# Changing an antibody's contacts with a winged helix-turn-helix protein

The target is a winged helix-turn-helix domain-containing protein from unclassified Candidatus Omnitrophota.

Target sequence: MITEIGIVAGDIWHYLDQHKTSTLSELVKGTDRNRNVILMSLGWLAREGHVILEDLGNDYRITLRF

Starting antibody Fv, numbered sequentially along each chain: VH: QVQLQESGPGLVKPSETLSLTCTVSGGSISSSGYRWGWIRQPPGKGLEWIGSITSSGNTYYNPSLKSRVTISVDTSKNQFSLKMNSMTAADTAVYYCARIPLLFDSESGRIYPNLIDYWGQGTLVTVSS VL: QSALTQPPSVSGAPGQRVAISCTGSSAFNIGDNYVHWYQQLPRTAPKLLIYGSDRRASGVPDRFSGSQSGTSASLVITGLQPEDEADYFCQSPDDSLERIVFGTGTKVTVL

Here is the predicted structure of the unmutated complex.
């Protein structure tokens, strides 16, 4: 679980670094990872201050901090 | 083990364009989790970050230099490059290329961005008429 | 632009303790960003010494330690050795301008 969350966090970071910004829906498609693991990894990244999550209502916008 | 080596001219005339290349060996520039950077140091002075690039070509530039800097990547040659226009005497410096990882530390359980884990040996660029 | 201030120099005799501060300004606050430290021996490229404010890079002796509190960070060298004579630079990101910022640099002299 923790190792998988860390691996997926790295995939998210790499995706965002390449694409500048993303929605959660685009991120799930683009990484081909389980949505629940994506959400847990985004929670970890956000708590560490690496990403900003913006609630769009039906989706989230994720922005990579520098 | 990864090594970075700068190459390019050591002398540039005022108003001309500096062109430097960094060749990466012992690793792939296309590996995920890295940005590739340029940093300079005027003789006897401090360090200044110029800019960084991802393997996909996304760039970040120091706002103070952005108008005259271009960084590019050539993954097929395992290289990235710096061009800096309108050189002046104030641009005389040692220029370093750098690897900037997203570092996972298993002991702390944390991810650390924006550090430089490998530096090139540096190349002196003198701007002189 | 250097927005991180370090003392220009510190000195100590072998075996002593020296500390190097790295302080933000009103224009740039380190905040909750990590601070990294680099050692630059004479006529060489810098080398990563401390990352994440307090983690030693591989091969760095445990006499080197880092910490961060509020708007400042600190590098401490205990048991000072002649080979520690070098320039030391702190570094942190500035998220608002999407840039990497280095400190002004500190020359450590071993007496």
């Amino acid at each position: 679980m923790i190792t998988e969350i860390g691996i997926v966090a790295g995939d998210i970071w790499h995706y965002l670094d390449q694409h500048k910004t993303s929605t959660l829906s685009e991120l799930v498609k683009g990484t081909d990872r389980n949505r629940n693991v994506i959400l847990m990894s985004l929670g970890w990244l956000a708590r560490e201050g690496h990403v900003i999550l913006e609630d769009l209502g039906n989706d989230y916008r994720i922005t990579l901090r520098f | 083990q990864v090594q970075l080596q700068e190459s390019g001219p050591g002398l540039v005339k005022p108003s001309e364009t500096l062109s430097l290349t960094c060749t990466v060996s012992g690793g792939s520039i296309s590996s995920s989790g890295y940005r590739w950077g340029w940093i300079r140091q005027p003789p006897g002075k401090g360090l200044e970050w110029i800019g960084s690039i991802t393997s996909s070509g996304n760039t970040y530039y120091n706002p103070s230099l952005k108008s005259r800097v271009t960084i590019s990547v050539d993954t097929s040659k395992n290289q990235f490059s710096l061009k800096m226009n309108s050189m002046t005497a104030a641009d005389t410096a040692v220029y370093y290329c750098a690897r900037i990882p997203l570092l996972f530390d298993s002991e702390s359980g944390r991810i650390y961005p924006n550090l430089i884990d490998y530096w090139g040996q540096g190349t002196l660029v003198t701007v002189s008429s | 632009q250097s927005a991180l201030t370090q003392p220009p120099s510190v000195s100590g005799a072998p075996g002593q303790r020296v500390a190097i501060s790295c302080t933000g300004s009103s224009a740039f606050n380190i905040g909750d960003n990590y601070v990294h430290w680099y050692q630059q021996l004479p006529r060489t490229a810098p080398k990563l010494l401390i990352y994440g404010s307090d983690r030693r890079a591989s091969g760095v002796p445990d006499r080197f330690s880092g910490s961060q509190s509020g708007t400042s960070a600190s590098l401490v060298i205990t048991g000072l050795q002649p080979e520690d004579e070098a320039d030391y630079f702190c570094q942190s990101p500035d998220d608002s301008l999407e840039r990497i910022v280095f400190g002004t640099g500190t020359k450590v002299t071993v007496l």

All structures and binding effects here are computational predictions, with no experimental measurements behind them.

## Step 1: heavy I111Y

Heavy I111, in CDR-H3, rests against target A9 and hydrogen-bonds through its backbone to target H50. Changing it to tyrosine is predicted to be helpful, and the change stays.

Y111 keeps that bond, lies over target G10 and hydrogen-bonds to the backbone of target G6. Glycines leave a helix surface open, which probably lets the ring approach closely and its hydroxyl reach the main chain.

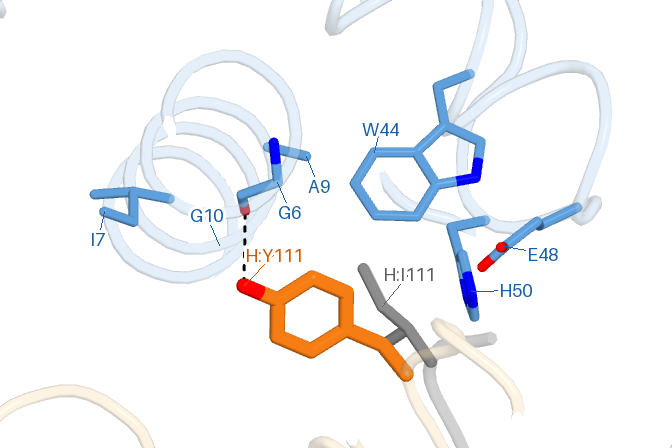
Heavy I111Y near target G6, A9, G10 and H50, with the old side chain gray, the new one orange and target residues blue. These views use one predicted model apiece and draw its polar contacts as dashes; only those that persist from model to model count as bonds in the text.

## Step 2: heavy N114F

Heavy N114 touches target F66 and hydrogen-bonds to its backbone. With phenylalanine here, predicted binding is greatly reduced, and the change is dropped.

The complex cannot be modelled reliably. Phenylalanine's side chain cannot hydrogen-bond and may also be too bulky.

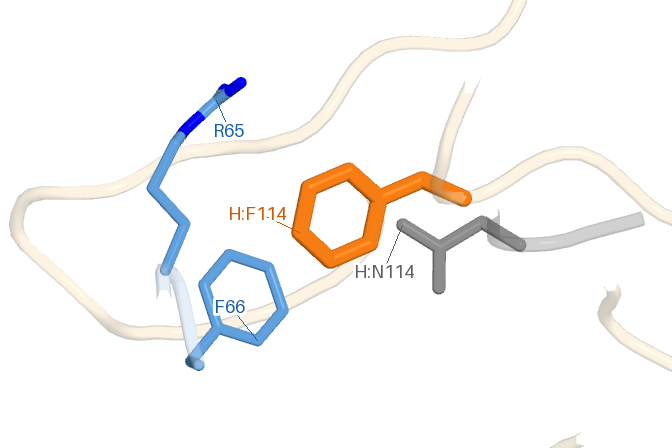
Heavy N114F with target R65 and F66.

## Step 3: heavy G109F

Heavy G109 only grazes target W44 and E48. Phenylalanine leaves predicted binding essentially unchanged, so glycine remains.

The ring reaches target I2 and W44. Any hydrophobic gain may be offset by losing glycine's backbone freedom.

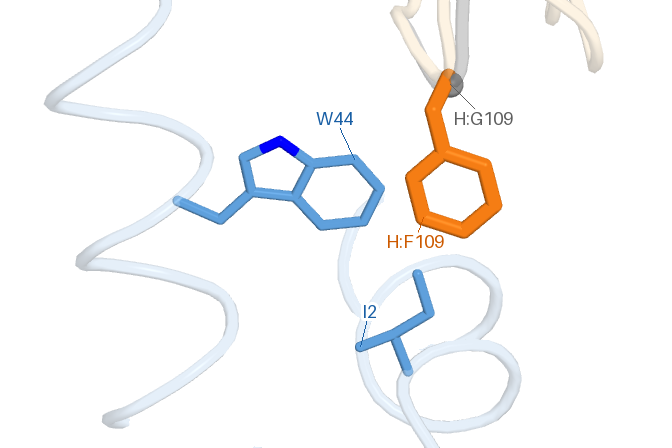
Heavy G109F with target I2 and W44.

## Step 4: light E98R

Light E98, in CDR-L3, lies against target F66. Reversing its charge is expected to enhance affinity, and R98 joins the best design so far.

Arginine also touches F66, while heavy T54 and Y60 gain hydrogen bonds to target Q18 and D17. F66 ends the modelled chain, so a positive charge may suit its terminal carboxylate, though no salt bridge appears.

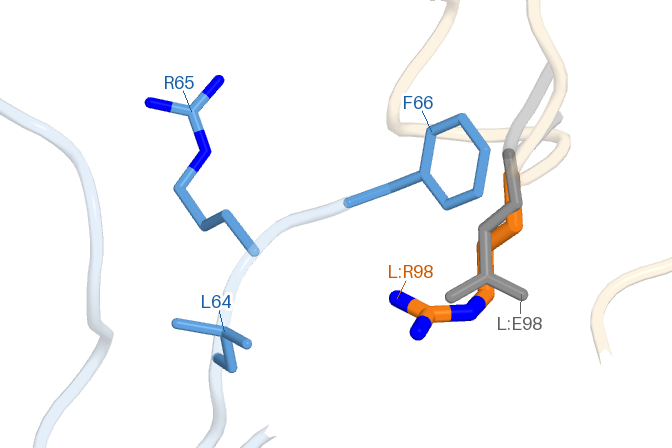
Light E98R with target L64, R65 and F66.

## Step 5: heavy S32R and heavy G109F

Heavy S32 hydrogen-bonds through its backbone to target H14, and heavy G109 brushes target W44. Together, these changes are predicted to be harmful, and neither is kept.

R32 touches H14 and forms a salt bridge with target D11, while F109 meets target I2 and W44. However, heavy T54 loses its bond to target Q18, and heavy L102 leaves H14. A new salt bridge may not repay what is disturbed nearby.

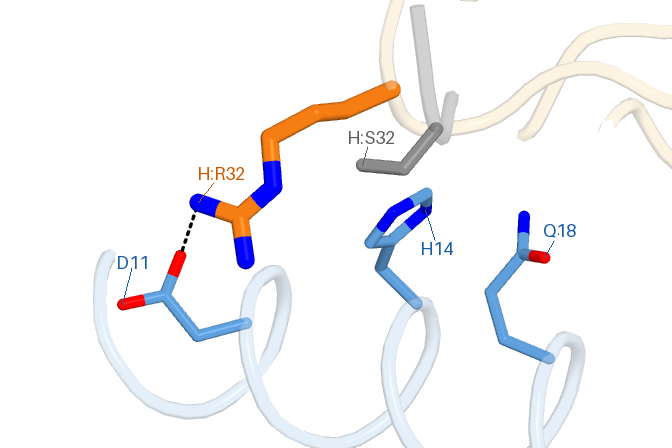
Heavy S32R with target D11, H14 and Q18.

## Step 6: heavy G33N and heavy N114H

Heavy G33 skims target H14, while heavy N114 bonds to the backbone of target F66. The pair is expected to reduce affinity and is set aside.

N33 settles against H14, and H114 preserves the F66 bond. Elsewhere, heavy R35 leaves target W13, and heavy T54 and Y60 lose their hydrogen bonds. These indirect losses may explain the result.

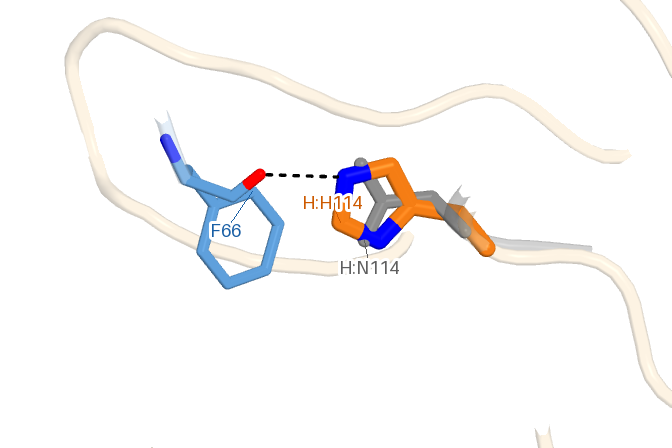
Heavy N114H with target F66.

## Step 7: heavy R35F and heavy Y60F

Heavy R35 touches target W13 and forms a salt bridge with target D17. Heavy Y60 hydrogen-bonds to D17 and touches target F66. Predicted binding is reduced with both changes, so they are discarded.

The antibody shifts, with F35 against target W13, L64 and F66, and F60 still against F66. Both polar links to D17 vanish, as do heavy T54 and S56 bonds to target Q18. Extra hydrophobic contact apparently cannot replace this network.

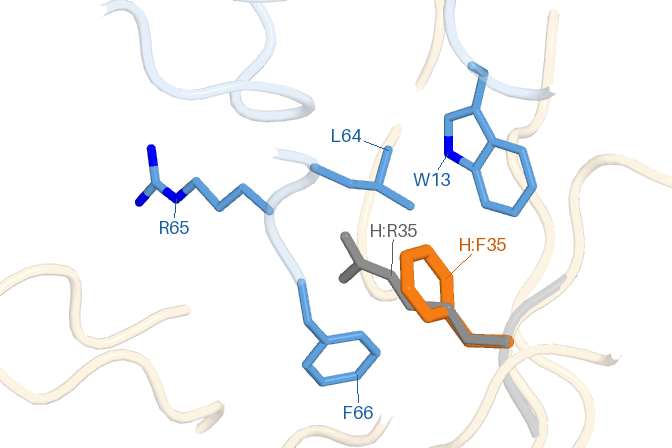
Heavy R35F with target W13, L64, R65 and F66, the old binder overlaid on the new pose.

## Step 8: heavy Y60L, heavy Y111V and light N33T

Heavy Y60 links target D17 and F66, heavy Y111 engages target G6, G10 and H50, and light N33 hardly reaches target R65. This combination is predicted to be very harmful and is abandoned.

No dependable binding arrangement emerges. Removing both tyrosines' rings and hydroxyls is a plausible cause, but the three effects cannot be separated.

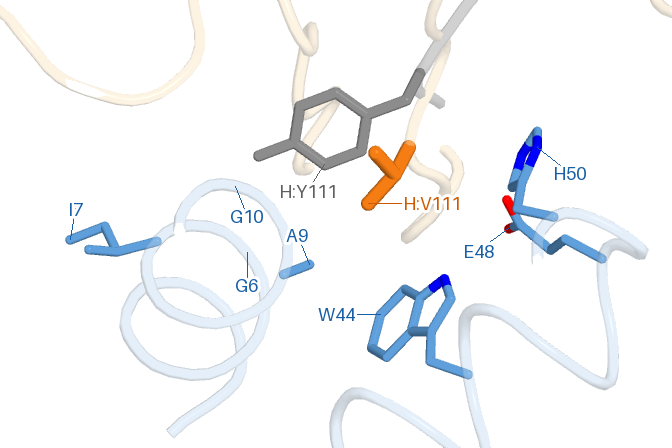
Heavy Y111V with target G6, A9, G10 and H50.

## Step 9: light R98T and light R99Q

Light R98 rests on target F66, which light R99 only brushes. Replacing both is expected to reduce affinity sharply, so the arginines stay.

The antibody's placement becomes uncertain. Losing positive charge near the target's terminus would fit step 4, although either change could be responsible.

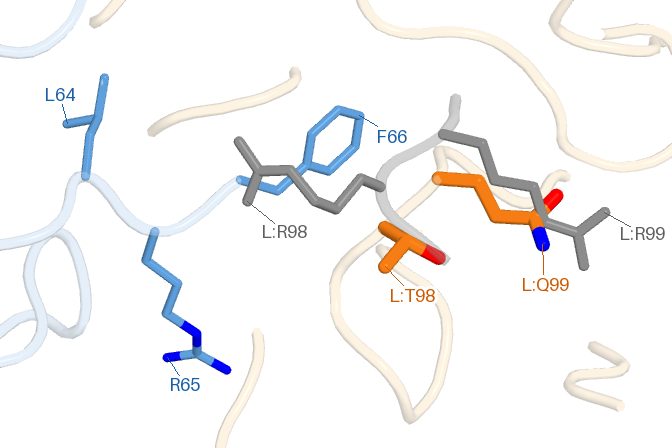
Light R98T and R99Q with target L64, R65 and F66.

## Step 10: heavy G33N

Heavy G33 makes only glancing contact with target H14. Asparagine alone is predicted to be harmless, but offers no advantage and is not kept.

N33 is similarly peripheral, and heavy N114 loses its contact with target F66 without an evident cost. This suggests that step 6's setback involves H114, alone or in combination.

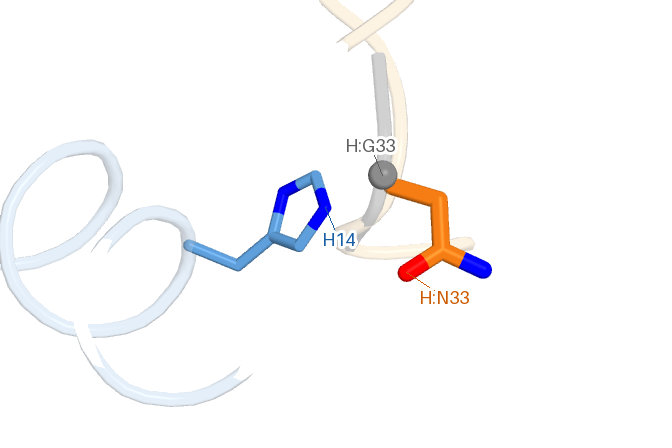
Heavy G33N with target H14.

## Step 11: heavy G109F

Heavy G109 just reaches target W44 in the best design so far, which, unlike in step 3, carries light R98. Here predicted binding is reduced by phenylalanine, and glycine stays.

F109 again meets target I2 and W44, but heavy T54 and S56 lose contacts with target Q18. Accommodating the ring may disturb the fit elsewhere.

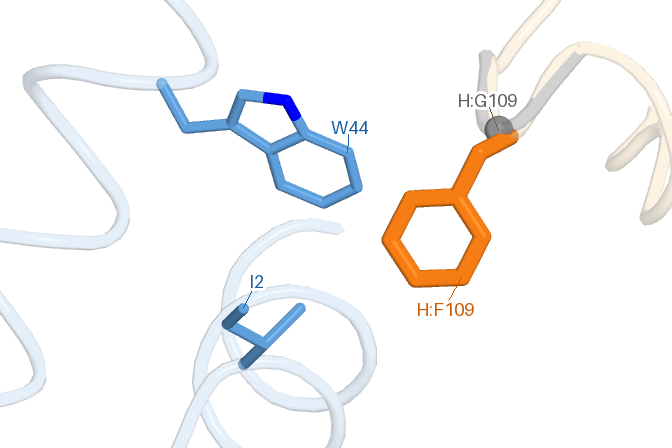
Heavy G109F with target I2 and W44.

## Step 12: heavy G33N and light D95Y

Heavy G33 sits at the edge of target H14. Light D95 forms a salt bridge with target R65 and hydrogen-bonds to the backbone of target F66. Predicted binding is improved by the pair, and both changes carry forward.

N33 remains peripheral. Y95 lies against R65 and F66, and light R98 gains a hydrogen bond to the R65 backbone. Since G33N alone is neutral, the tyrosine probably drives the gain, its broad ring serving better than the salt bridge.

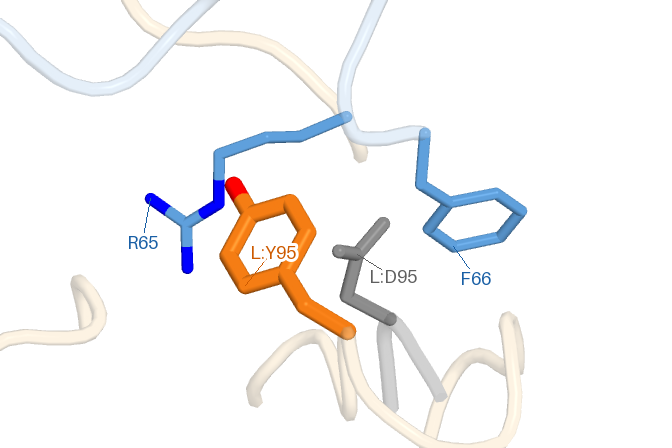
Light D95Y with target R65 and F66.

## Step 13: heavy Y60N and heavy L102I

Heavy Y60 contacts target D17 and F66, while heavy L102 nestles against target W13 and H14. Predicted binding is greatly reduced when both change, and neither change survives.

There is no trustworthy structure to inspect. Asparagine may be too short to span D17 and F66, and isoleucine's branch near the backbone may fit poorly against W13.

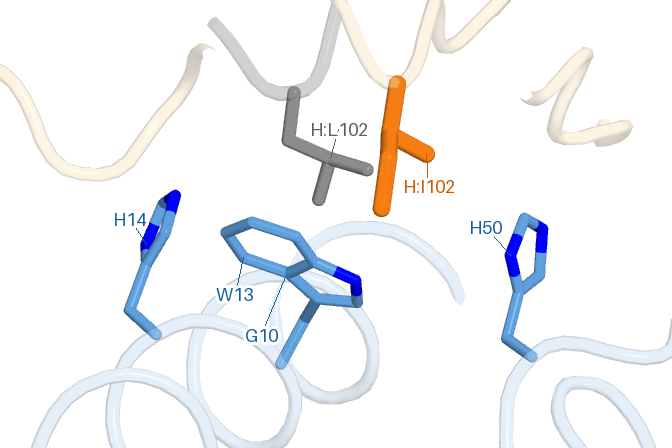
Heavy L102I with target G10, W13, H14 and H50.

## Step 14: heavy G109F, heavy N114H and light Y34W

Heavy G109 grazes target W44 and E48, heavy N114 bonds to the backbone of target F66, and light Y34 has no persistent target contact. The trio is predicted to be helpful and becomes the best design so far.

F109 meets target I2 and W44, H114 keeps the F66 bond, and light W34 makes no lasting contact. Heavy R110 gains a salt bridge with E48, and heavy R35 bonds to the F66 backbone, though heavy Y60 releases target D17. Neither heavy-chain change has helped before, so context probably matters, and none can take sole credit.

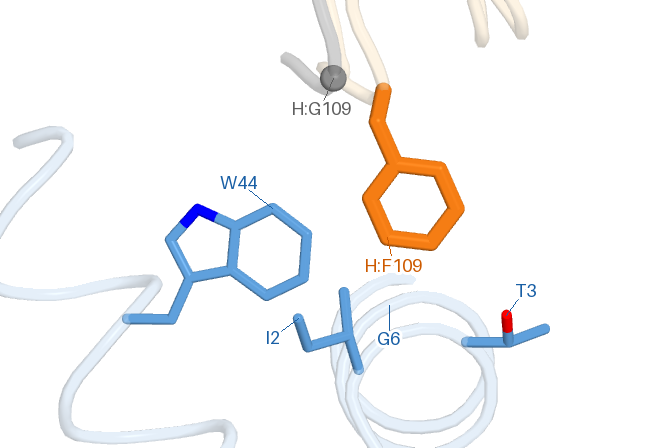
Heavy G109F with target I2, T3, G6 and W44.

## Step 15: heavy Y34V and heavy F109R

Heavy Y34 makes no sustained target contact, while heavy F109 leans on target I2 and W44. These two changes are expected to enhance affinity, and both are retained.

V34 only brushes target D17, and R109 skims target W44 and E48, while heavy R110 loses its salt bridge. Heavy N33, however, now touches target W13 and hydrogen-bonds to the backbone of target G10. The benefit may be indirect, through better seating of CDR-H1.

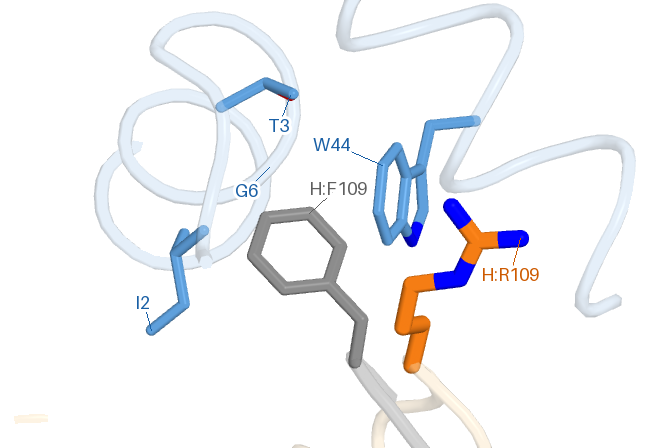
Heavy F109R with target I2, T3, G6 and W44.

## Step 16: heavy N33Y

Heavy N33 bonds to the backbone of target G10 and touches target W13 and H14. Tyrosine is predicted to be harmful, so asparagine stays.

Y33 lies against G10 and H14 and hydrogen-bonds to target D11, but gives up the G10 bond and W13 contact. The compact amide seems better matched to the loop's present position.

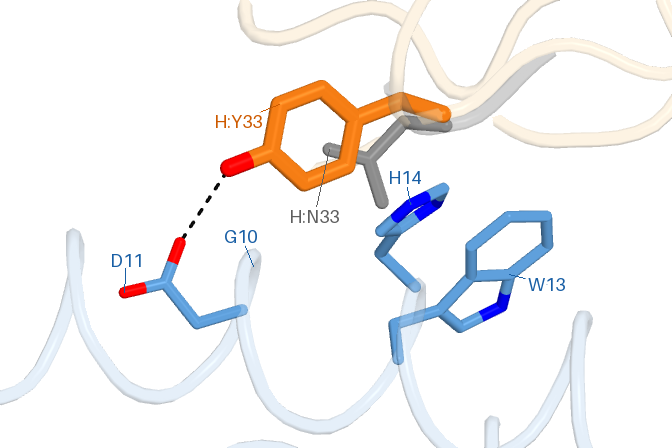
Heavy N33Y with target G10, D11, W13 and H14.

## Step 17: heavy S56V

Heavy S56 hydrogen-bonds to both the backbone and side chain of target Q18. With valine, predicted binding is about unchanged, and serine is retained.

V56 touches Q18 without those bonds. They may contribute little because water can satisfy the same groups.

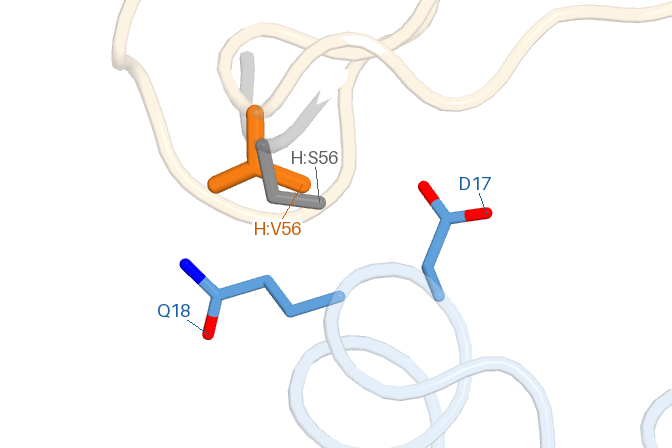
Heavy S56V with target D17 and Q18.

## The final design

The best design overall comes from step 15. It carries heavy G33N, Y34V, G109R, I111Y and N114H, and light Y34W, D95Y and E98R. Its predicted binding is greatly improved over the start, and its interface is modelled with confidence.

Final sequences: VH: QVQLQESGPGLVKPSETLSLTCTVSGGSISSSNVRWGWIRQPPGKGLEWIGSITSSGNTYYNPSLKSRVTISVDTSKNQFSLKMNSMTAADTAVYYCARIPLLFDSESRRYYPHLIDYWGQGTLVTVSS VL: QSALTQPPSVSGAPGQRVAISCTGSSAFNIGDNWVHWYQQLPRTAPKLLIYGSDRRASGVPDRFSGSQSGTSASLVITGLQPEDEADYFCQSPDYSLRRIVFGTGTKVTVL

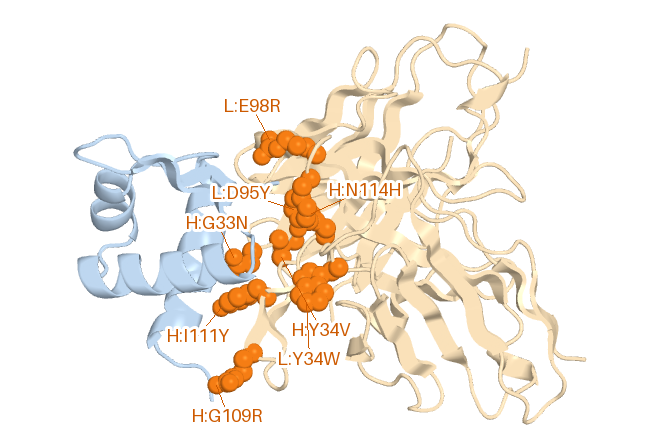
The final complex, with the target pale blue, the binder pale orange and side chains that differ from the start as orange spheres.

## What this target wants from a binder

Along the target helix from G6 to Q18, the predictions favor tyrosine at heavy 111 over the exposed glycines, a compact amide at heavy 33, and leucine at heavy 102 against W13. They favor keeping heavy R35 paired with target D17 and an aromatic tyrosine at heavy 60, although these two and L102 are only changed in combinations.

Around target R65 and F66, they favor tyrosine at light 95, arginine at light 98 and a hydrogen-bonding asparagine or histidine at heavy 114. Heavy W49 and light P93 and I100 complete the nonpolar surroundings of F66.

The predictions argue against phenylalanine at heavy 114, tyrosine at heavy 33, removing both light R98 and R99, and stripping away the polar partners of target D17. Heavy 56 tolerates valine, while a ring at heavy 109 brings no consistent benefit. An added contact is favored mainly when the rest of the interface can accommodate it.